The starting design is an antibody Fv directed at the TnpV protein of an unclassified Enterococcus. Its structures and all effects on binding are a model's predictions, presumably reasonable but never measured.

Target: MNKQNIQFSNDKQDDRPLGDYGKMANLYLEENQSFLHVTLMMEGELMNYLHRAEDKAIEEEIHLTKEALKKYPYPSEANPLQREKHLQVLISQVREVVREHMIQNLNN

Starting design: VH: EVQLQESGPGLAKPSQTLSLTCSVTGSSVTSAQWNWIRKFPGNKLEYMGYIDIGGGTNYNPSLKSQISITRDTSKNHYYLQLNSVTTEDTATYYCARDDYDEPGLDVWGTGTTVTVSS VL: DIVLTQSPASLPVSLGQRATISCRASKSLGPSRYYLMHWYQQKPGQPPKPLIYLAYDLASGVPARFSGSGSGTDFTLNIHPVEEEDAATYYCQHAPADSQTFGGGTKLEIK

Here is the predicted structure of the unmutated complex.
Amino acid sequence: MNKQNIQFSNDKQDDRPLGDYGKMANLYLEENQSFLHVTLMMEGELMNYLHRAEDKAIEEEIHLTKEALKKYPYPSEANPLQREKHLQVLISQVREVVREHMIQNLNN
Amino acid sequence: EVQLQESGPGLAKPSQTLSLTCSVTGSSVTSAQWNWIRKFPGNKLEYMGYIDIGGGTNYNPSLKSQISITRDTSKNHYYLQLNSVTTEDTATYYCARDDYDEPGLDVWGTGTTVTVSS
Amino acid sequence: DIVLTQSPASLPVSLGQRATISCRASKSLGPSRYYLMHWYQQKPGQPPKPLIYLAYDLASGVPARFSGSGSGTDFTLNIHPVEEEDAATYYCQHAPADSQTFGGGTKLEIK
């Protein structure tokens, strides 16, 4: 394929750096849906697509983290380090669920 | 509504100890993490340290030999003491709350400016 | 010791456009701690006010035109569309309980 002849439209593309979810989505598309990945690149829509997937994943992470804190609140008397550790455990579990949901959504 | 107000000397001389007070209303000094931050000329912020709900403290390592944060639960105040100040300690000093249930500095005082000058 | 470098130091922007403010950590914050990134807005004569907690989560009362993104070493605050009231200095903060630092600030100016 001669990529040098491909023109990309960038005038309205979302230029924010990708976070972990966006990078994961990009890798997944590149490895498992390569036709879609190339098509989005050629149309200048890849970054917009990846950011939409990431924004949805982040929105779900925020929501599920708040729900997890309702179910498993910070220990009373927790100092700042103990609060941080509690949050770390909950967020890491939430992120695993959100990753699986994002991958499922990319296959649809 | 939670309100924080700093008070201090306005002017200090090099080598003196700087003492600042944060007066807290609408929240107890034993119910949250209470922080000190300063803003230098040129608009750079420096995190100085906190006192937590149990009275434990944590300080910026660069200030550790000079700084003390304490509280008075009967007055609902907390304090910053900074020993052996120099002109480099000229700044606007802020007190700020980290709400125990949410991370981050949700309420700040209005700030008090201290000039360290011969 | 983490140093946060914000860029640009000054950002002129037209109303209705996108403003992107960068905060770069001197080393990777890692997956266990990068979420402890917060953003604040400070207008002249006022104390700082929270905008974003935990890299992504809008503080109470902050409009949806503000958003946070990034991970690892690179974090951004995005404002789209920019409105007149957004003229301010913006600070990032990395806030693990044992070592907290602020970025150097970015002044957003409306052209």

Binder residues carry H: or L: for the heavy or light chain and are numbered sequentially along each; target residues have no prefix. The heavy chain gathers around P80 and R83, with H:D98 forming a salt bridge to the arginine. The light-chain loops lie across the target's helices: L:Y35 against L87, Q88 and I91, L:Y56 against I58 and I62, and L:D57 paired with K66. The light framework reaches R16, P17 and D20.

The mutant L:S32T + L:Y56R is expected to be a much weaker binder than the start. L:S32 rested on Q88 and L:Y56 on two isoleucines, whereas the mutant cannot be placed reliably. A charged arginine may suit that greasy patch poorly, though the two mutations cannot be separated.

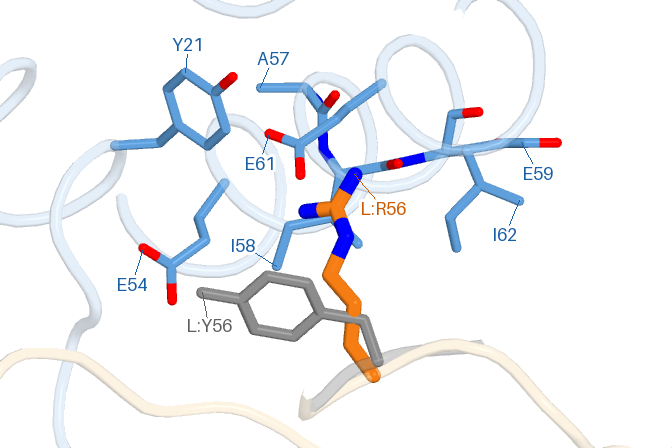
L:Y56R overlaid on the starting pose near I58 and I62, with the old side chain gray, the new one orange and target residues blue. Each close-up shows one of several predicted models, with close polar atoms joined by dashes; the text goes by what most predictions agree on, which may be fewer bonds.

H:E102Y + L:R33L is computed to be favorable and becomes the current lead. H:E102 had no lasting contact, while the tyrosine lies against K66 and L69, plausibly covering their hydrocarbon surfaces. L:L33 gives up the arginine's salt bridge to E84 and finds no regular partner. Either mutation could account for the gain. Elsewhere, L:L54 leaves L87, and L:Y34 and L:Y35 largely disengage.

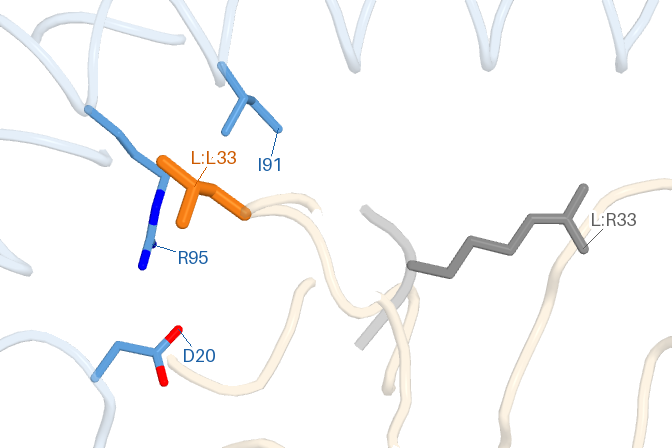
L:R33L near D20, I91 and R95, with the old binder overlaid on the new pose.

Against this lead, L:Y34L + L:Y56S is computed to be unfavorable. The leucine gains contact with L87, Q88 and I91, and the serine still meets I58, but L:S32 loses Q88. Serine probably covers I58 less well than a ring does. Notice that new contacts alone do not guarantee improvement.

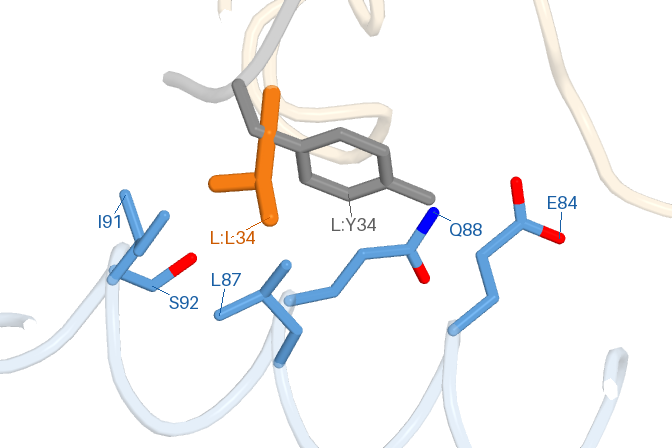
L:Y34L beside L87, Q88 and I91.

With H:Q33K + L:L36D, the design is expected to be a much weaker binder. H:Q33 grazed P80 and R83, and L:L36 leaned on E84; no dependable pose remains. Each mutation puts a charge near a like one, lysine by R83 and aspartate by E84, so repulsion is a reasonable explanation.

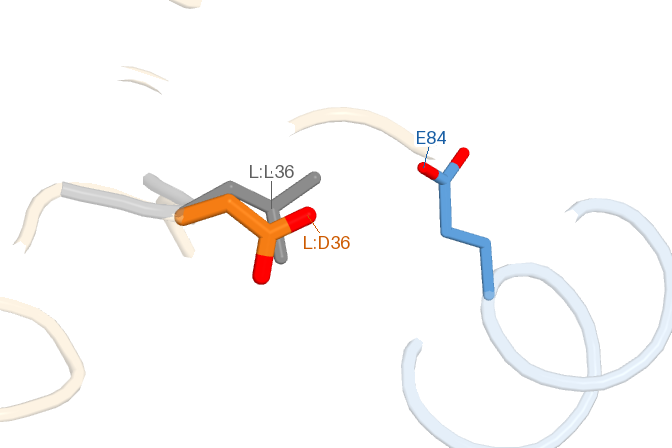
L:L36D beside E84, overlaid on the lead's pose.

H:D101N + L:D57G is computed to be unfavorable. The asparagine brushes L69 and Y74 just as H:D101 did. The glycine, however, loses the salt bridge to K66 and most of the contact with I62, making it the likelier cause, even though L:L54 regains L87.

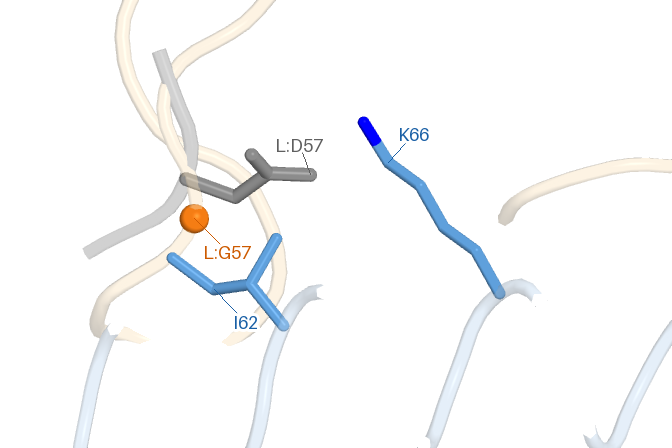
L:D57G beside I62 and K66.

The single mutant L:Y34N is expected to be a weaker binder. Neither side chain holds a steady contact in this background. Elsewhere the H:D99 backbone gains a hydrogen bond to R83 and L:S71 slips off G19, but the contacts do not clearly explain the result.

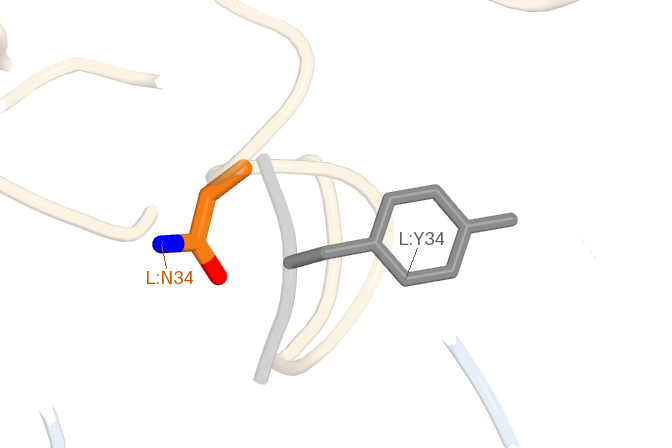
L:Y34N with the old binder overlaid on the new pose and no target residue close enough to draw.

L:D57V is computed to be unfavorable. Valine keeps the contact with I62 but cannot pair with K66. Other contacts rearrange, with L:S32 moving from Q88 to R95 and L:L33 reaching E61. Taken with the glycine mutant, this suggests that the aspartate's charge matters and that hydrophobic contact cannot replace it.

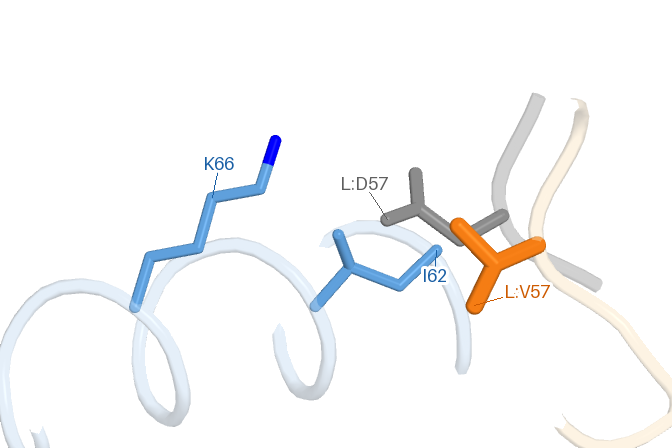
L:D57V beside I62 and K66.

For H:D52G + L:Y35E, the effect is computed to be strongly unfavorable. H:D52 sat against P80 and L:Y35 only skimmed R95; the mutant has no trustworthy placement. Glycine removes a side chain and may loosen its loop, while glutamate brings negative charge near D20. Either could contribute.

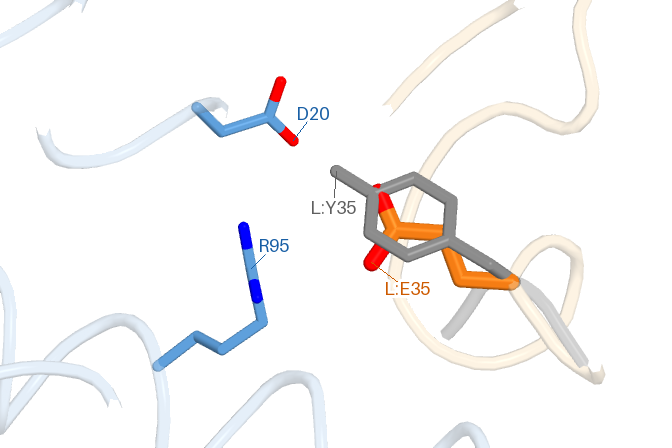
L:Y35E near D20 and R95, overlaid on the lead's pose.

H:D98Y + H:Y100I is computed to be about neutral. H:D98 had only a glancing contact with R83, which its replacement drops. H:Y100 lay on R83 and hydrogen-bonded to the A78 backbone, whereas isoleucine merely brushes Y74 and R83. These interactions appear dispensable here, and the current lead stays.

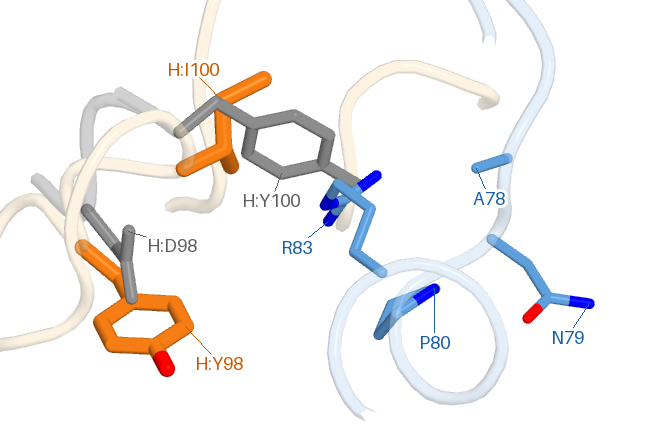
H:D98Y + H:Y100I near A78, P80 and R83.

H:Y100L is expected to bind about as well as the current lead and is not kept. Leucine still covers R83 but has no hydroxyl to offer A78. Meanwhile H:D52 gains a salt bridge to R83 and L:T76 leaves P17. The tyrosine's hydrogen bond again seems inessential.

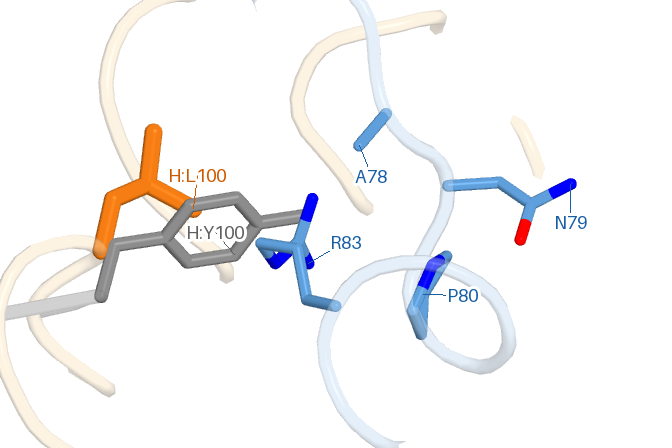
H:Y100L near A78, P80 and R83.

H:P103F is expected to be a stronger binder and becomes the current lead. Proline touched only L87, while phenylalanine reaches Y74, R83, E84 and L87. Its broad ring probably fills the space between them, since even charged residues have hydrocarbon stems to rest against. Around it, H:D101 settles onto L69 and makes a backbone hydrogen bond to Y74, and L:Y34 gains a hydrogen bond to D20.

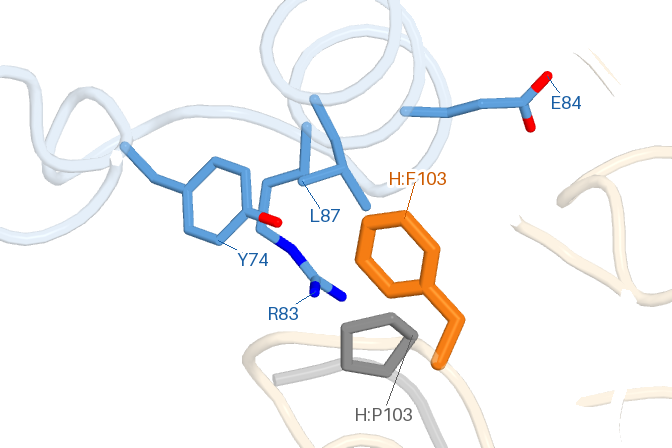
H:P103F among Y74, R83, E84 and L87.

On this background, L:Y35T + L:Y56L is computed to be strongly unfavorable. L:Y35 covered L87, Q88 and I91 and hydrogen-bonded to the backbone of E84 and Q88; threonine keeps none of this. L:Y56 spanned I58, E61 and I62 and hydrogen-bonded to R95; leucine retains only I62. The pose shifts, bringing L:P31, L:S32 and L:L33 onto the target, apparently without making up for two residues that each supplied both a ring and a hydroxyl.

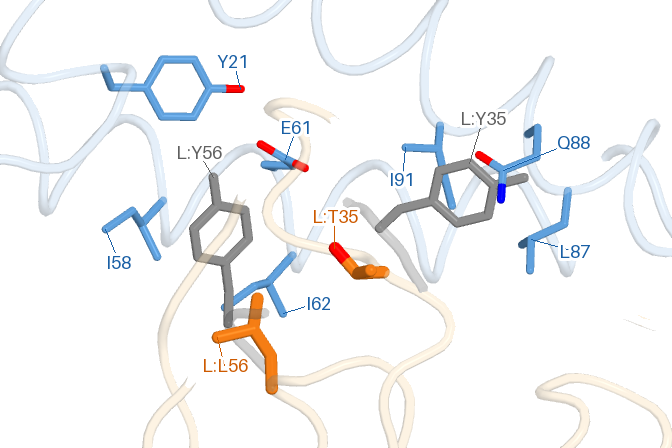
L:Y35T + L:Y56L near I58, I62, L87, Q88 and I91.

H:D101F + L:A97Y is expected to be a much weaker binder. H:D101 engaged L69 and Y74, and L:A97 nestled against P80 and L81 with its backbone bonded to E84. The mutant yields no reliable pose to inspect. Tyrosine may be too large for the alanine's space, although the phenylalanine could also be responsible.

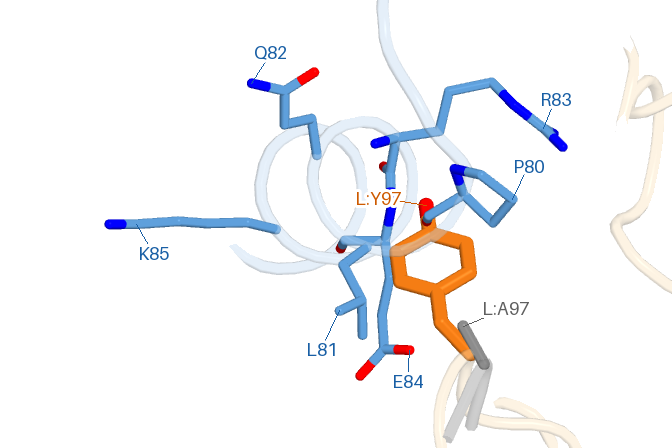
L:A97Y near P80, L81 and E84, overlaid on the lead's pose.

H:Y100S is computed to make little difference, so the current lead stands. Serine loses the ring's contacts with Y74 and R83, and L:Y35 loses part of its grip, but the backbone hydrogen bond to R83 survives. Like isoleucine and leucine before it, serine suggests that this side chain matters little.

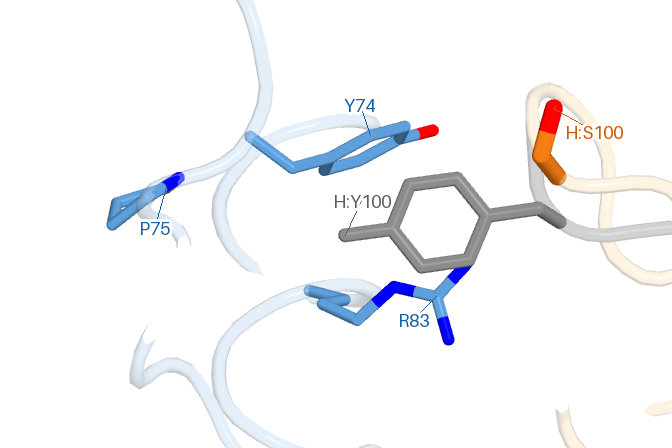
H:Y100S near Y74, P75 and R83.

The pair H:D98Y + L:Y34Q is computed to be strongly unfavorable. H:D98 trades a salt bridge with R83 for a faint touch on P80, and nearby heavy-chain contacts with both disappear, although H:D101 picks up R83. Glutamine scarcely reaches D20 and R95, both of which L:Y34 covered and hydrogen-bonded. H:D98Y was tolerated in an earlier pair, but that lead had no such salt bridge to lose, so the blame cannot simply go to L:Y34Q.

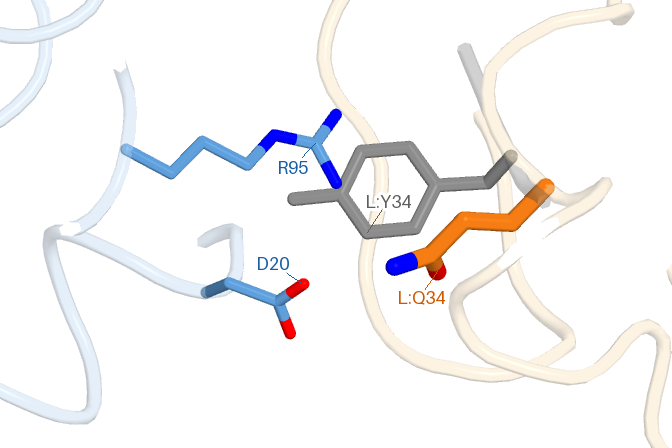
L:Y34Q beside D20 and R95.

L:D98I, in the light chain, is expected to leave binding about the same and is not adopted. The aspartate touched L81, while isoleucine makes no lasting contact, which suggests that this interaction contributes little.

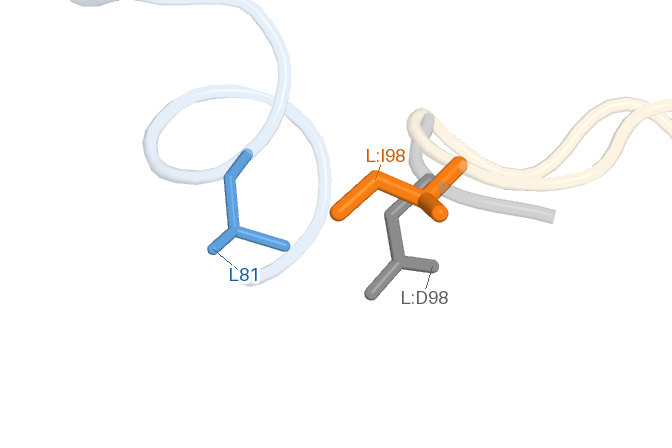
L:D98I beside L81.

The best design overall carries H:E102Y + H:P103F + L:R33L. It is expected to be a much stronger binder than the start, and its interface is predicted with confidence.

Final design: VH: EVQLQESGPGLAKPSQTLSLTCSVTGSSVTSAQWNWIRKFPGNKLEYMGYIDIGGGTNYNPSLKSQISITRDTSKNHYYLQLNSVTTEDTATYYCARDDYDYFGLDVWGTGTTVTVSS VL: DIVLTQSPASLPVSLGQRATISCRASKSLGPSLYYLMHWYQQKPGQPPKPLIYLAYDLASGVPARFSGSGSGTDFTLNIHPVEEEDAATYYCQHAPADSQTFGGGTKLEIK

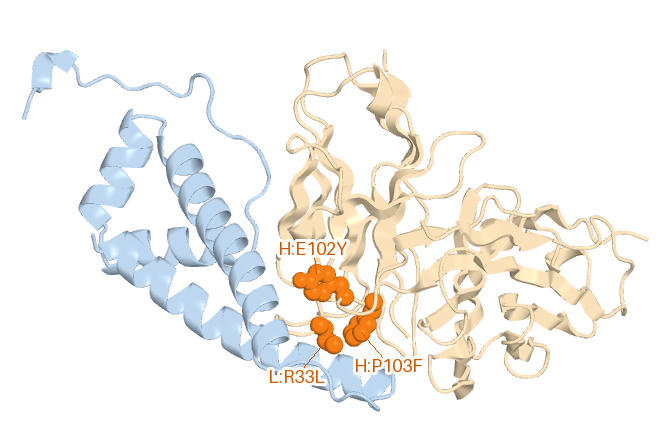
The final complex, with the target pale blue, the binder pale orange and the side chains of H:E102Y, H:P103F and L:R33L as orange spheres.

Against this target, the predictions favor aromatic side chains laid over the helices, supported by matched charges. The clearest case is H:F103 among Y74, R83, E84 and L87; H:Y102 on L69 is supported only jointly with L:L33. They also favor an acid at L:D57 facing K66 and tyrosine at L:Y34 by D20 and R95. Paired mutations argue, less directly, for keeping the rings of L:Y35 and L:Y56 on their hydrophobic patches and the charge of H:D98 by R83. H:Y100 and L:D98 tolerate the replacements tried. The changes to avoid appear to be shrinking the light-chain contact tyrosines, removing the partner of K66, placing like charges beside R83 or E84, and adding bulk at L:A97.